Researcher: The target is the anti-sigma factor antagonist from Actinomycetes.

Target sequence: MTPDADDRAPNPTEEKAADPLRHVPPPANSHARTRRCGPFTVVEVLGEIDLATAVFAAEHLDAATARPEPDVLVDLRRVDFFDCSGLRVLCRAETRARDRGGRLRIVSDAPRIRRLLRGAGLLDRFAPLAGIPGEDGDAP

Starting minibinder: SRVIFFVLIERNGDYDHVVASTAEEAKRLLREELGDRLSEETLREVEELIEALEGQPIGELEVLEVIVREGGTPVRVSVMVYSQ

Computed backbone of the complex, before any changes:
């Protein structure tokens, strides 16, 4: 007879798993939408990001960085305007990701975004990726 | 670490900026580099934003913004100060 495994050691008390709702992205808004792409959380930002509208992108970035070791890609390819308020949102989100053992990178092919980052001295922190890594180009 | 003033100006889809390590240098460069292309009202508004950020304790990053209309054309200005 195989010994009963229950007699070997006490089982630890199981704590309930992390709240599943913490992993649910916010609903898309006029300036941001979030999706999974393999290991990445992709936050698409769109429209004009200024002092009045940055909060809508920040909502999604706050959620995307509110987990351990977040791996976030902020896709700026559909952004029409982006200023210092947008840079502040990126900086705050990147700091949050790093503080939790993760990272935040951006996706952009626009020379204007690269020049903005260079002028602000942020190009090393946010060197843009040309696209989302591993994406095969087929959209669902 | 050192303090950076970054002044960003957008009009008609074109971005201009100045970068400086002091408020005084930022104001000087603003007028030297952009003074011919901006109204006196816009220049004074930008200088006021720069002054308002001078001397504030430097947290992660501080930003101020204003929109100035030059003959109906919006000139969108944001200024940030941060440590590098």
């Amino acid at each position: 007879m195989t010994p009963d495994a229950d007699d070997r050691a006490p089982n630890p008390t199981e704590e309930k798993a992390a709240d599943p709702l913490r992993h649910v992205p916010p609903p898309a808004n006029s300036h941001a939408r979030t999706r999974r792409c393999g290991p990445f959380t992709v936050v698409e930002v769109l429209g004009e990001i200024d002092l009045a509208t940055a909060v809508f992108a920040a909502e999604h970035l706050d959620a995307a960085t509110a987990r351990p070791e977040p791996d976030v890609l902020v896709d700026l390819r559909r952004v029409d305007f982006f200023d210092c308020s947008g840079l502040r949102v990126l900086c705050r989100a990147e700091t949050r990701a790093r503080d939790r053992g993760g990272r935040l990178r951006i996706v952009s092919d626009a020379p204007r975004i690269r020049r903005l980052l260079r002028g602000a001295g942020l190009l090393d922190r946010f060197a843009p990726l040309a696209g989302i890594p591993g994406e095969d180009g087929d959209a669902p | 670490s050192r303090v950076i003033f970054f002044v960003l100006i957008e009009r008609n889809g074109d971005y201009d900026h100045v970068v400086a390590s002091t408020a005084e240098e930022a104001k000087r460069l603003l007028r030297e580099e952009l003074g011919d292309r901006l109204s006196e009202e816009t220049l004074r508004e930008v200088e006021e934003l720069i002054e308002a950020l001078e001397g504030q304790p430097i947290g992660e990053l501080e930003v101020l913004e204003v929109i100035v209309r030059e003959g109906g054309t919006p000139v969108r200005v944001s200024v940030m100060v941060y440590s590098q």

Modeller: All structures and binding changes here are computed predictions, not laboratory measurements.

Researcher: What does the binder mutation E65M do?

Modeller: Computed binding goes down sharply. E65, on the binder's third strand, touches target L51 and hydrogen-bonds to its backbone, but sits near the like charges of target D50 and D83. Methionine removes that repulsion and rests against D50 and L51. However, the hydrogen bond goes, as does the salt bridge from binder R76 to D50. A long, greasy side chain seems to suit this acidic patch poorly.

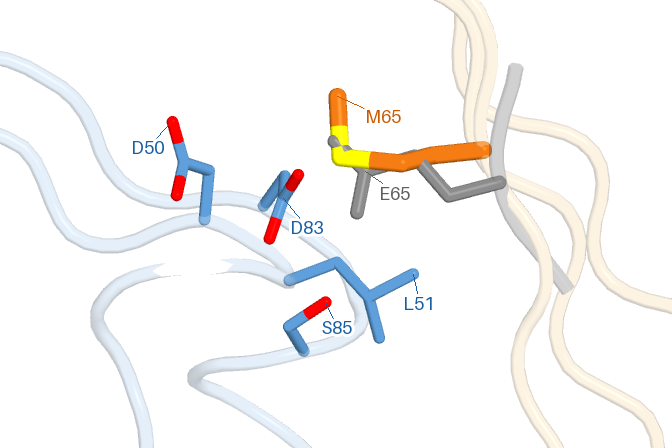
E65M beside target D50, L51 and D83, with the old side chain gray, the new one orange and target residues blue. Each close-up shows one of several predicted models, with close polar atoms joined by dashes; only those that persist from model to model count as bonds in the text.

Researcher: What about S78M, on the fourth strand?

Modeller: It is predicted to be very harmful. Serine lies against target D83 and C84 and hydrogen-bonds to the C84 backbone. Methionine has no hydroxyl and probably needs too much room, though the variant yields no reliable bound structure to check.

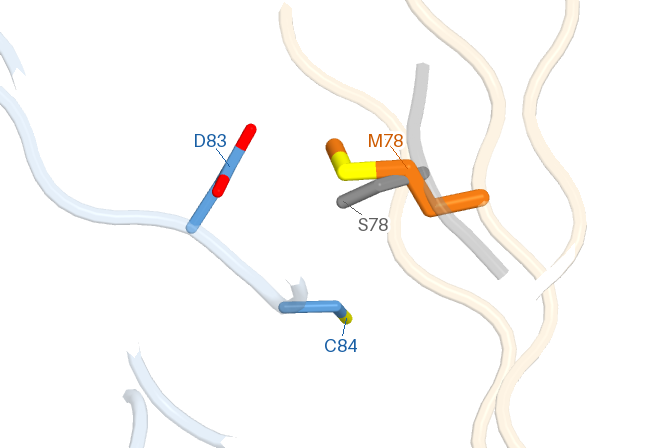
S78M with target D83 and C84.

Researcher: And E60D?

Modeller: Predicted affinity is about the same. This binder loop glutamate leans on target R92, while the shorter aspartate makes no lasting contact, so that interaction appears dispensable. The parent sequence stays as it is.

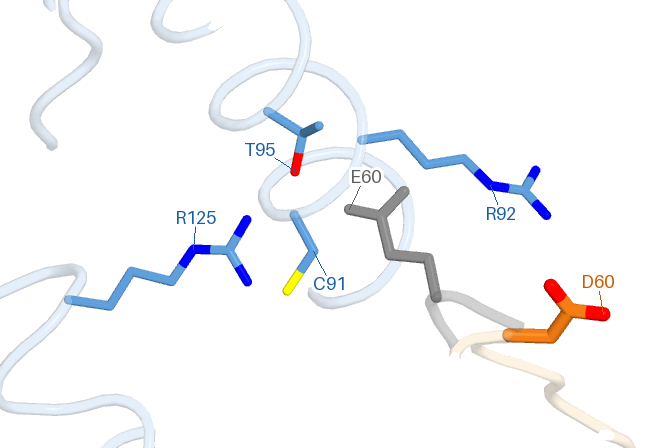
E60D near target C91 and R92.

Researcher: How does G13Y fare?

Modeller: The binder is much less likely to bind, by the model. The loop glycine only grazes target R112. Tyrosine lies against target E48 and hydrogen-bonds to it, but binder S78 loses contact with target D83. The ring may shift the binder, or the loop may need glycine's flexibility.

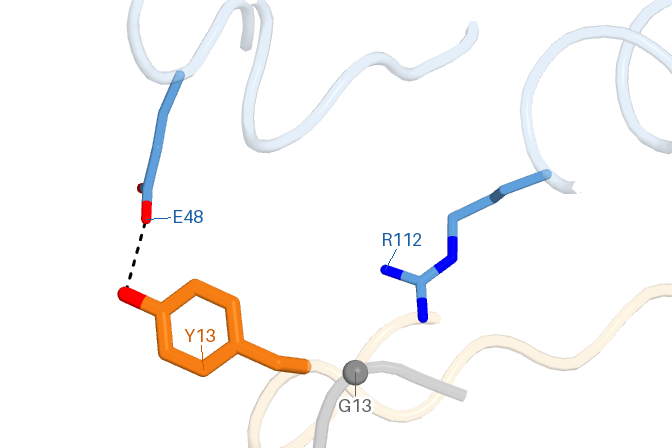
G13Y with target E48 and R112.

Researcher: What happens with V19P, on the second strand?

Modeller: It is predicted to destabilize the complex. Both residues only brush target G119, but binder H17 now loses its contact with G119. Proline has no backbone NH for strand pairing, so it may distort the strand that positions H17.

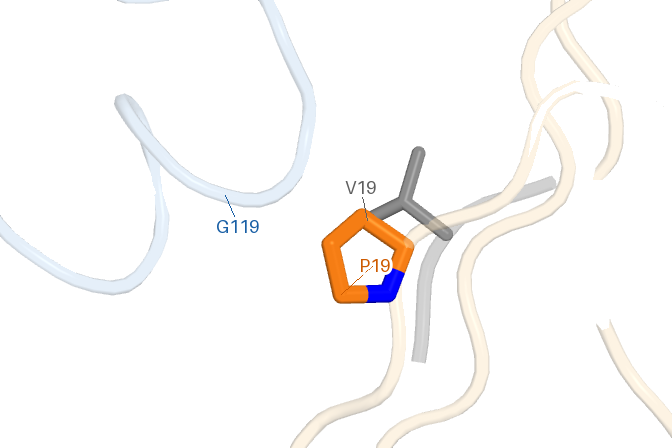
V19P next to target G119.

Researcher: And E65S?

Modeller: Computed binding goes up, and this becomes the parent sequence. Serine gives up the hydrogen bond to target L51 and scarcely reaches that residue, but it takes a negative charge away from target D50 and D83. Methionine also removes the charge, so the inferred advantage lies in being small and polar as well as neutral. Unlike methionine, serine leaves binder R76 paired with D50.

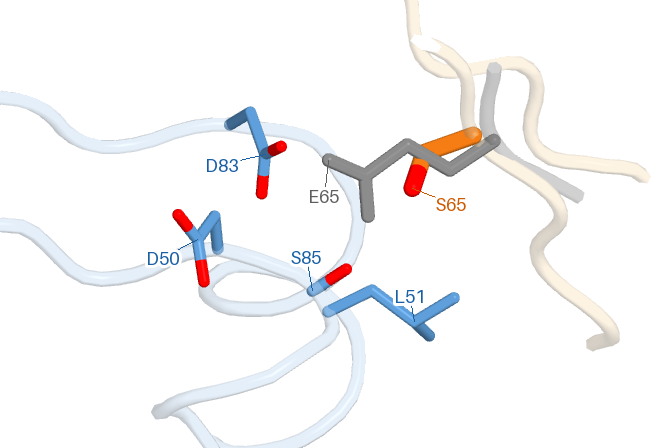
E65S beside target D50, L51 and D83.

Researcher: On that background, what does F6V do?

Modeller: Predicted affinity is far lower. From the binder's first strand, F6 spreads across target C84, L116, G119 and A120, a largely nonpolar helical surface. Valine keeps only A120. Binder V19 settles against G119, but that apparently cannot replace the ring's coverage.

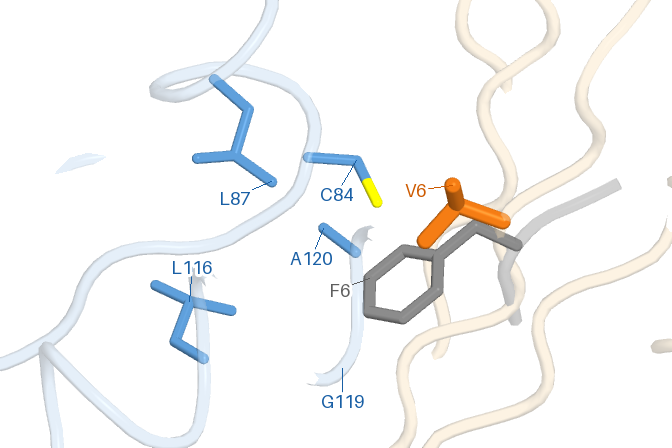
F6V among target C84, L116, G119 and A120.

Researcher: What about M80I?

Modeller: It is predicted to destabilize the complex severely. M80, on the fourth strand, nestles against target C84 and L87. Isoleucine is also hydrophobic, but shorter and branched near the backbone, so shape may be the problem. The variant's placement is too uncertain to confirm that.

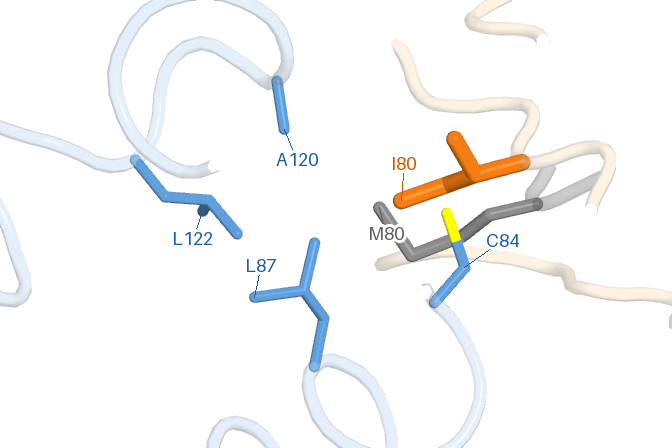
M80I with target C84 and L87.

Researcher: And F6K?

Modeller: Computed binding drops steeply, with no dependable bound arrangement. Lysine would bring a charge to where the ring covers target L116 and A120, and burying it there is probably costly.

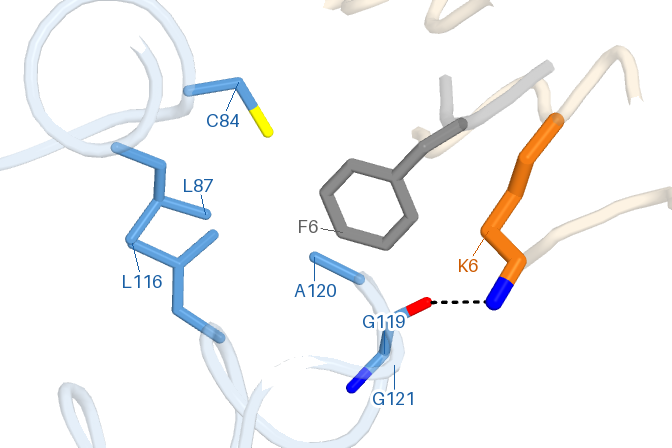
F6K among target C84, L116, G119 and A120.

Researcher: What does F6T give?

Modeller: A variant far less likely to bind, by the model, and again without a trustworthy placement. Threonine is about valine's size and more polar. All three replacements suggest that the patch around target L116 needs a broad hydrophobic side chain.

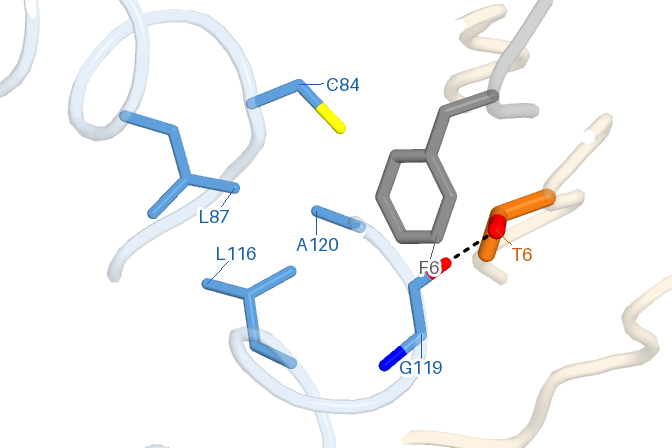
F6T with target C84, L116, G119 and A120.

Researcher: How does Y15V turn out?

Modeller: It is predicted to be very harmful. Y15, on the second strand, rests on target F82 and hydrogen-bonds to its backbone. Valine has neither the reach nor the hydroxyl and makes no persistent contact, which plausibly matters in this parent sequence.

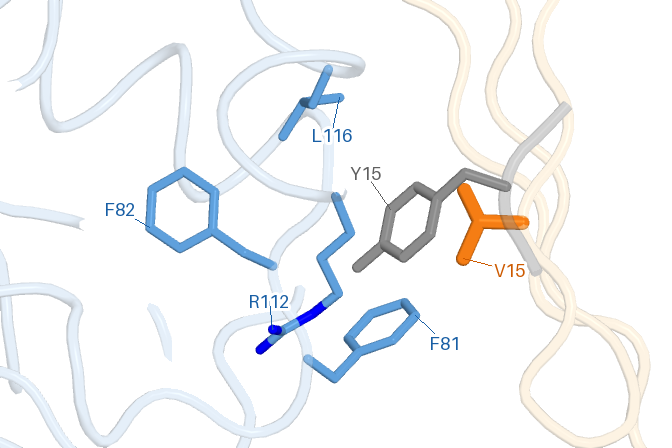
Y15V near target F81 and F82.

Researcher: What does E60D do now that S65 is present?

Modeller: It is predicted to be harmless, with no gain either. Here neither glutamate nor aspartate holds on to the target, so there is little to lose. E60 stays.

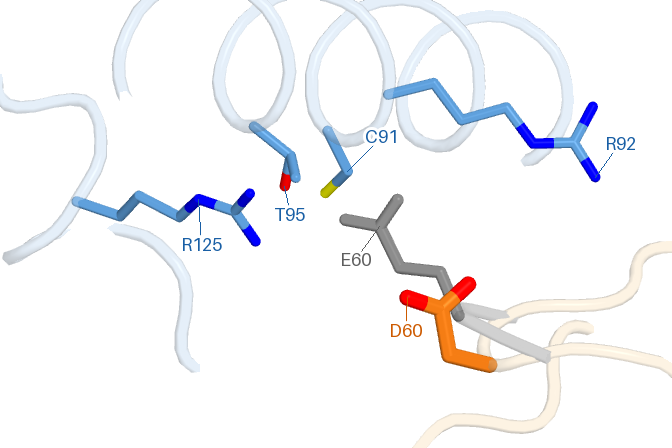
E60D near target C91 and R92.

Researcher: And S78M in this parent sequence?

Modeller: Predicted affinity is again much lower, and the variant has no convincing docked position. The serine still fits against target D83 and C84 and bonds to the C84 backbone. Shrinking binder residue 65 does not appear to make room for methionine here.

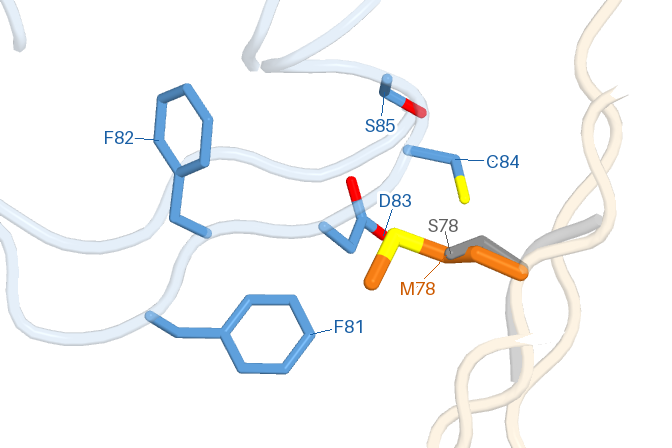
S78M laid onto the earlier design's pose, with target D83 and C84.

Researcher: What about E10K, on the first strand?

Modeller: Computed binding goes down. Both side chains lie against target F81, so the contacts do not explain the decline. The charge reversal may be responsible, but that is an inference.

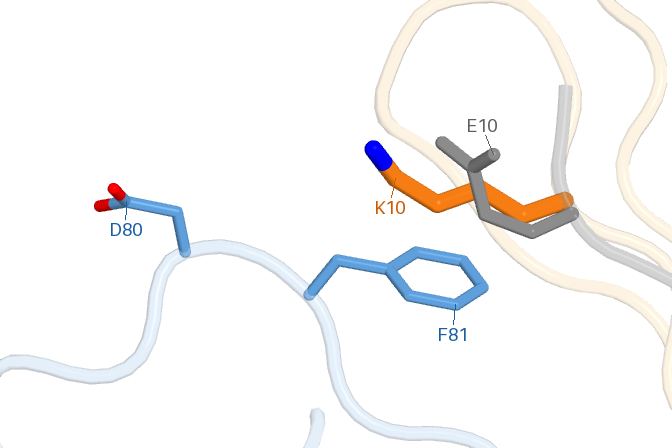
E10K with target D80 and F81.

Researcher: What happens with L61P?

Modeller: It is predicted to stabilize the complex, and it joins S65 in the parent sequence. The loop leucine touches target R88 and C91, while proline keeps only C91. Elsewhere, binder F6 gains contact with target L87, and binder M80 with R88. A stiffer, more compact loop may let those central side chains seat better.

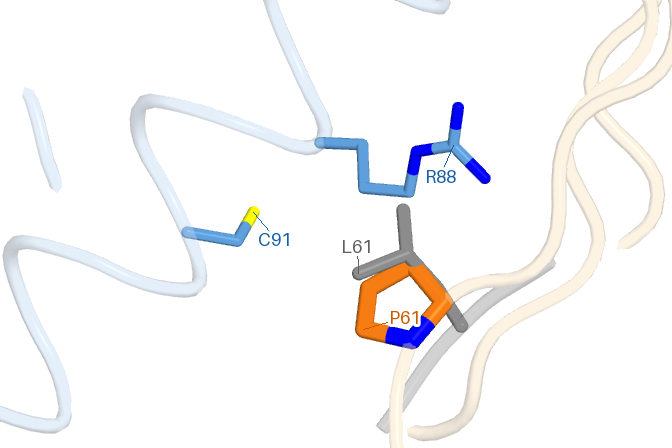
L61P beside target R88 and C91.

Researcher: How does Y15V behave with P61 in place?

Modeller: This time predicted affinity is essentially unchanged. Valine loses tyrosine's contacts with target F81 and F82, including the hydrogen bond, and binder L8 slips off target C84. Perhaps the better-seated center now makes Y15 less necessary. With nothing gained, the tyrosine stays.

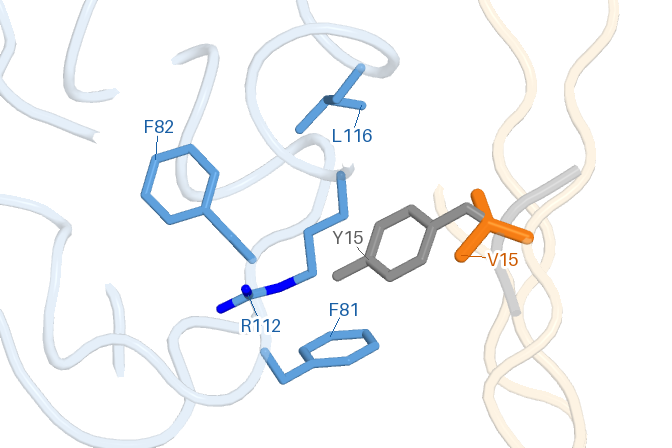
Y15V with target F81 and F82.

Researcher: And L8F?

Modeller: Computed binding holds level, so it is not kept. L8, on the first strand, touches target D83, C84 and L116. Phenylalanine trades C84 for target F81 and F82. Binder Y15 meanwhile gives up its F81 contact and F82 hydrogen bond, and engages target R115 instead. The gains and losses seem to cancel.

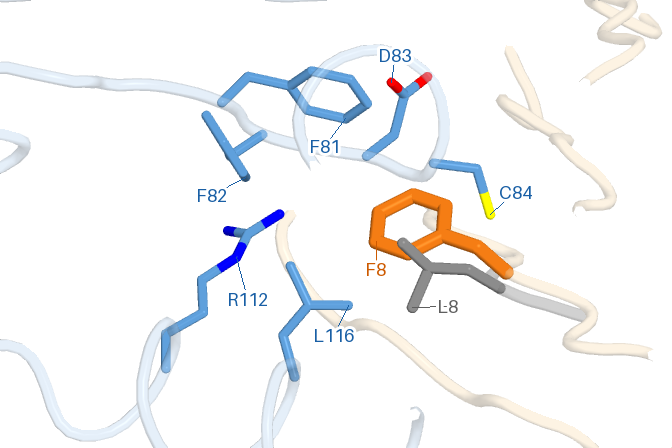
L8F among target F81, F82, D83, C84 and L116.

Researcher: What does L8I do?

Modeller: It is predicted to be harmless but no improvement, so leucine remains. Isoleucine touches the same target residues, D83, C84 and L116, although binder F6 loses contact with C84. This position appears to accept several hydrophobic shapes.

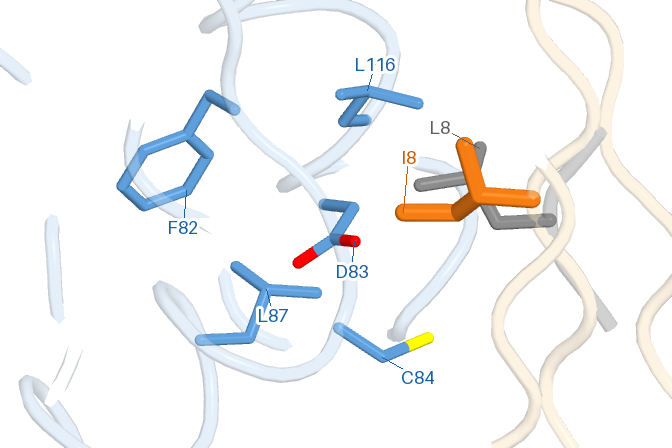
L8I with target D83, C84 and L116.

Researcher: Which design comes out best?

Modeller: The one carrying E65S+L61P. Its predicted affinity is higher than the starting design's, and its interface is modelled with confidence.

Final sequence: SRVIFFVLIERNGDYDHVVASTAEEAKRLLREELGDRLSEETLREVEELIEALEGQPIGEPEVLSVIVREGGTPVRVSVMVYSQ

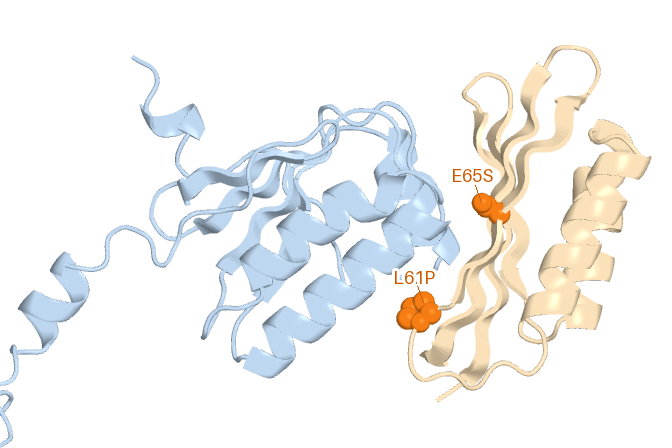
The final complex, with the target pale blue, the binder pale orange and the side chains changed by E65S+L61P as orange spheres.

Researcher: What does this target want from a binder?

Modeller: The predictions favor hydrophobic cover over target C84, L87, L116 and A120, supplied by the broad ring of binder F6 and the flexible chain of M80. Leucine, isoleucine or phenylalanine all serve at neighboring position 8. Binder position 78 favors a small hydrogen-bonding residue against the target's C84 backbone.

Near the target's acidic D50 and D83, the predictions favor a small, neutral, polar residue at binder position 65, with R76 bridging to target E48 and D50. Binder Y82 and Q84 hydrogen-bond to the backbone of target A120 and G121, though neither they nor R76 are tested by mutation. Proline is favored at loop position 61, position 60 accepts either acid, and the value of Y15 depends on the background.

The changes to avoid, by these predictions, are small or charged residues at binder position 6, isoleucine at 80, methionine at 65 or 78, tyrosine at 13, lysine at 10, and proline within the strand at 19.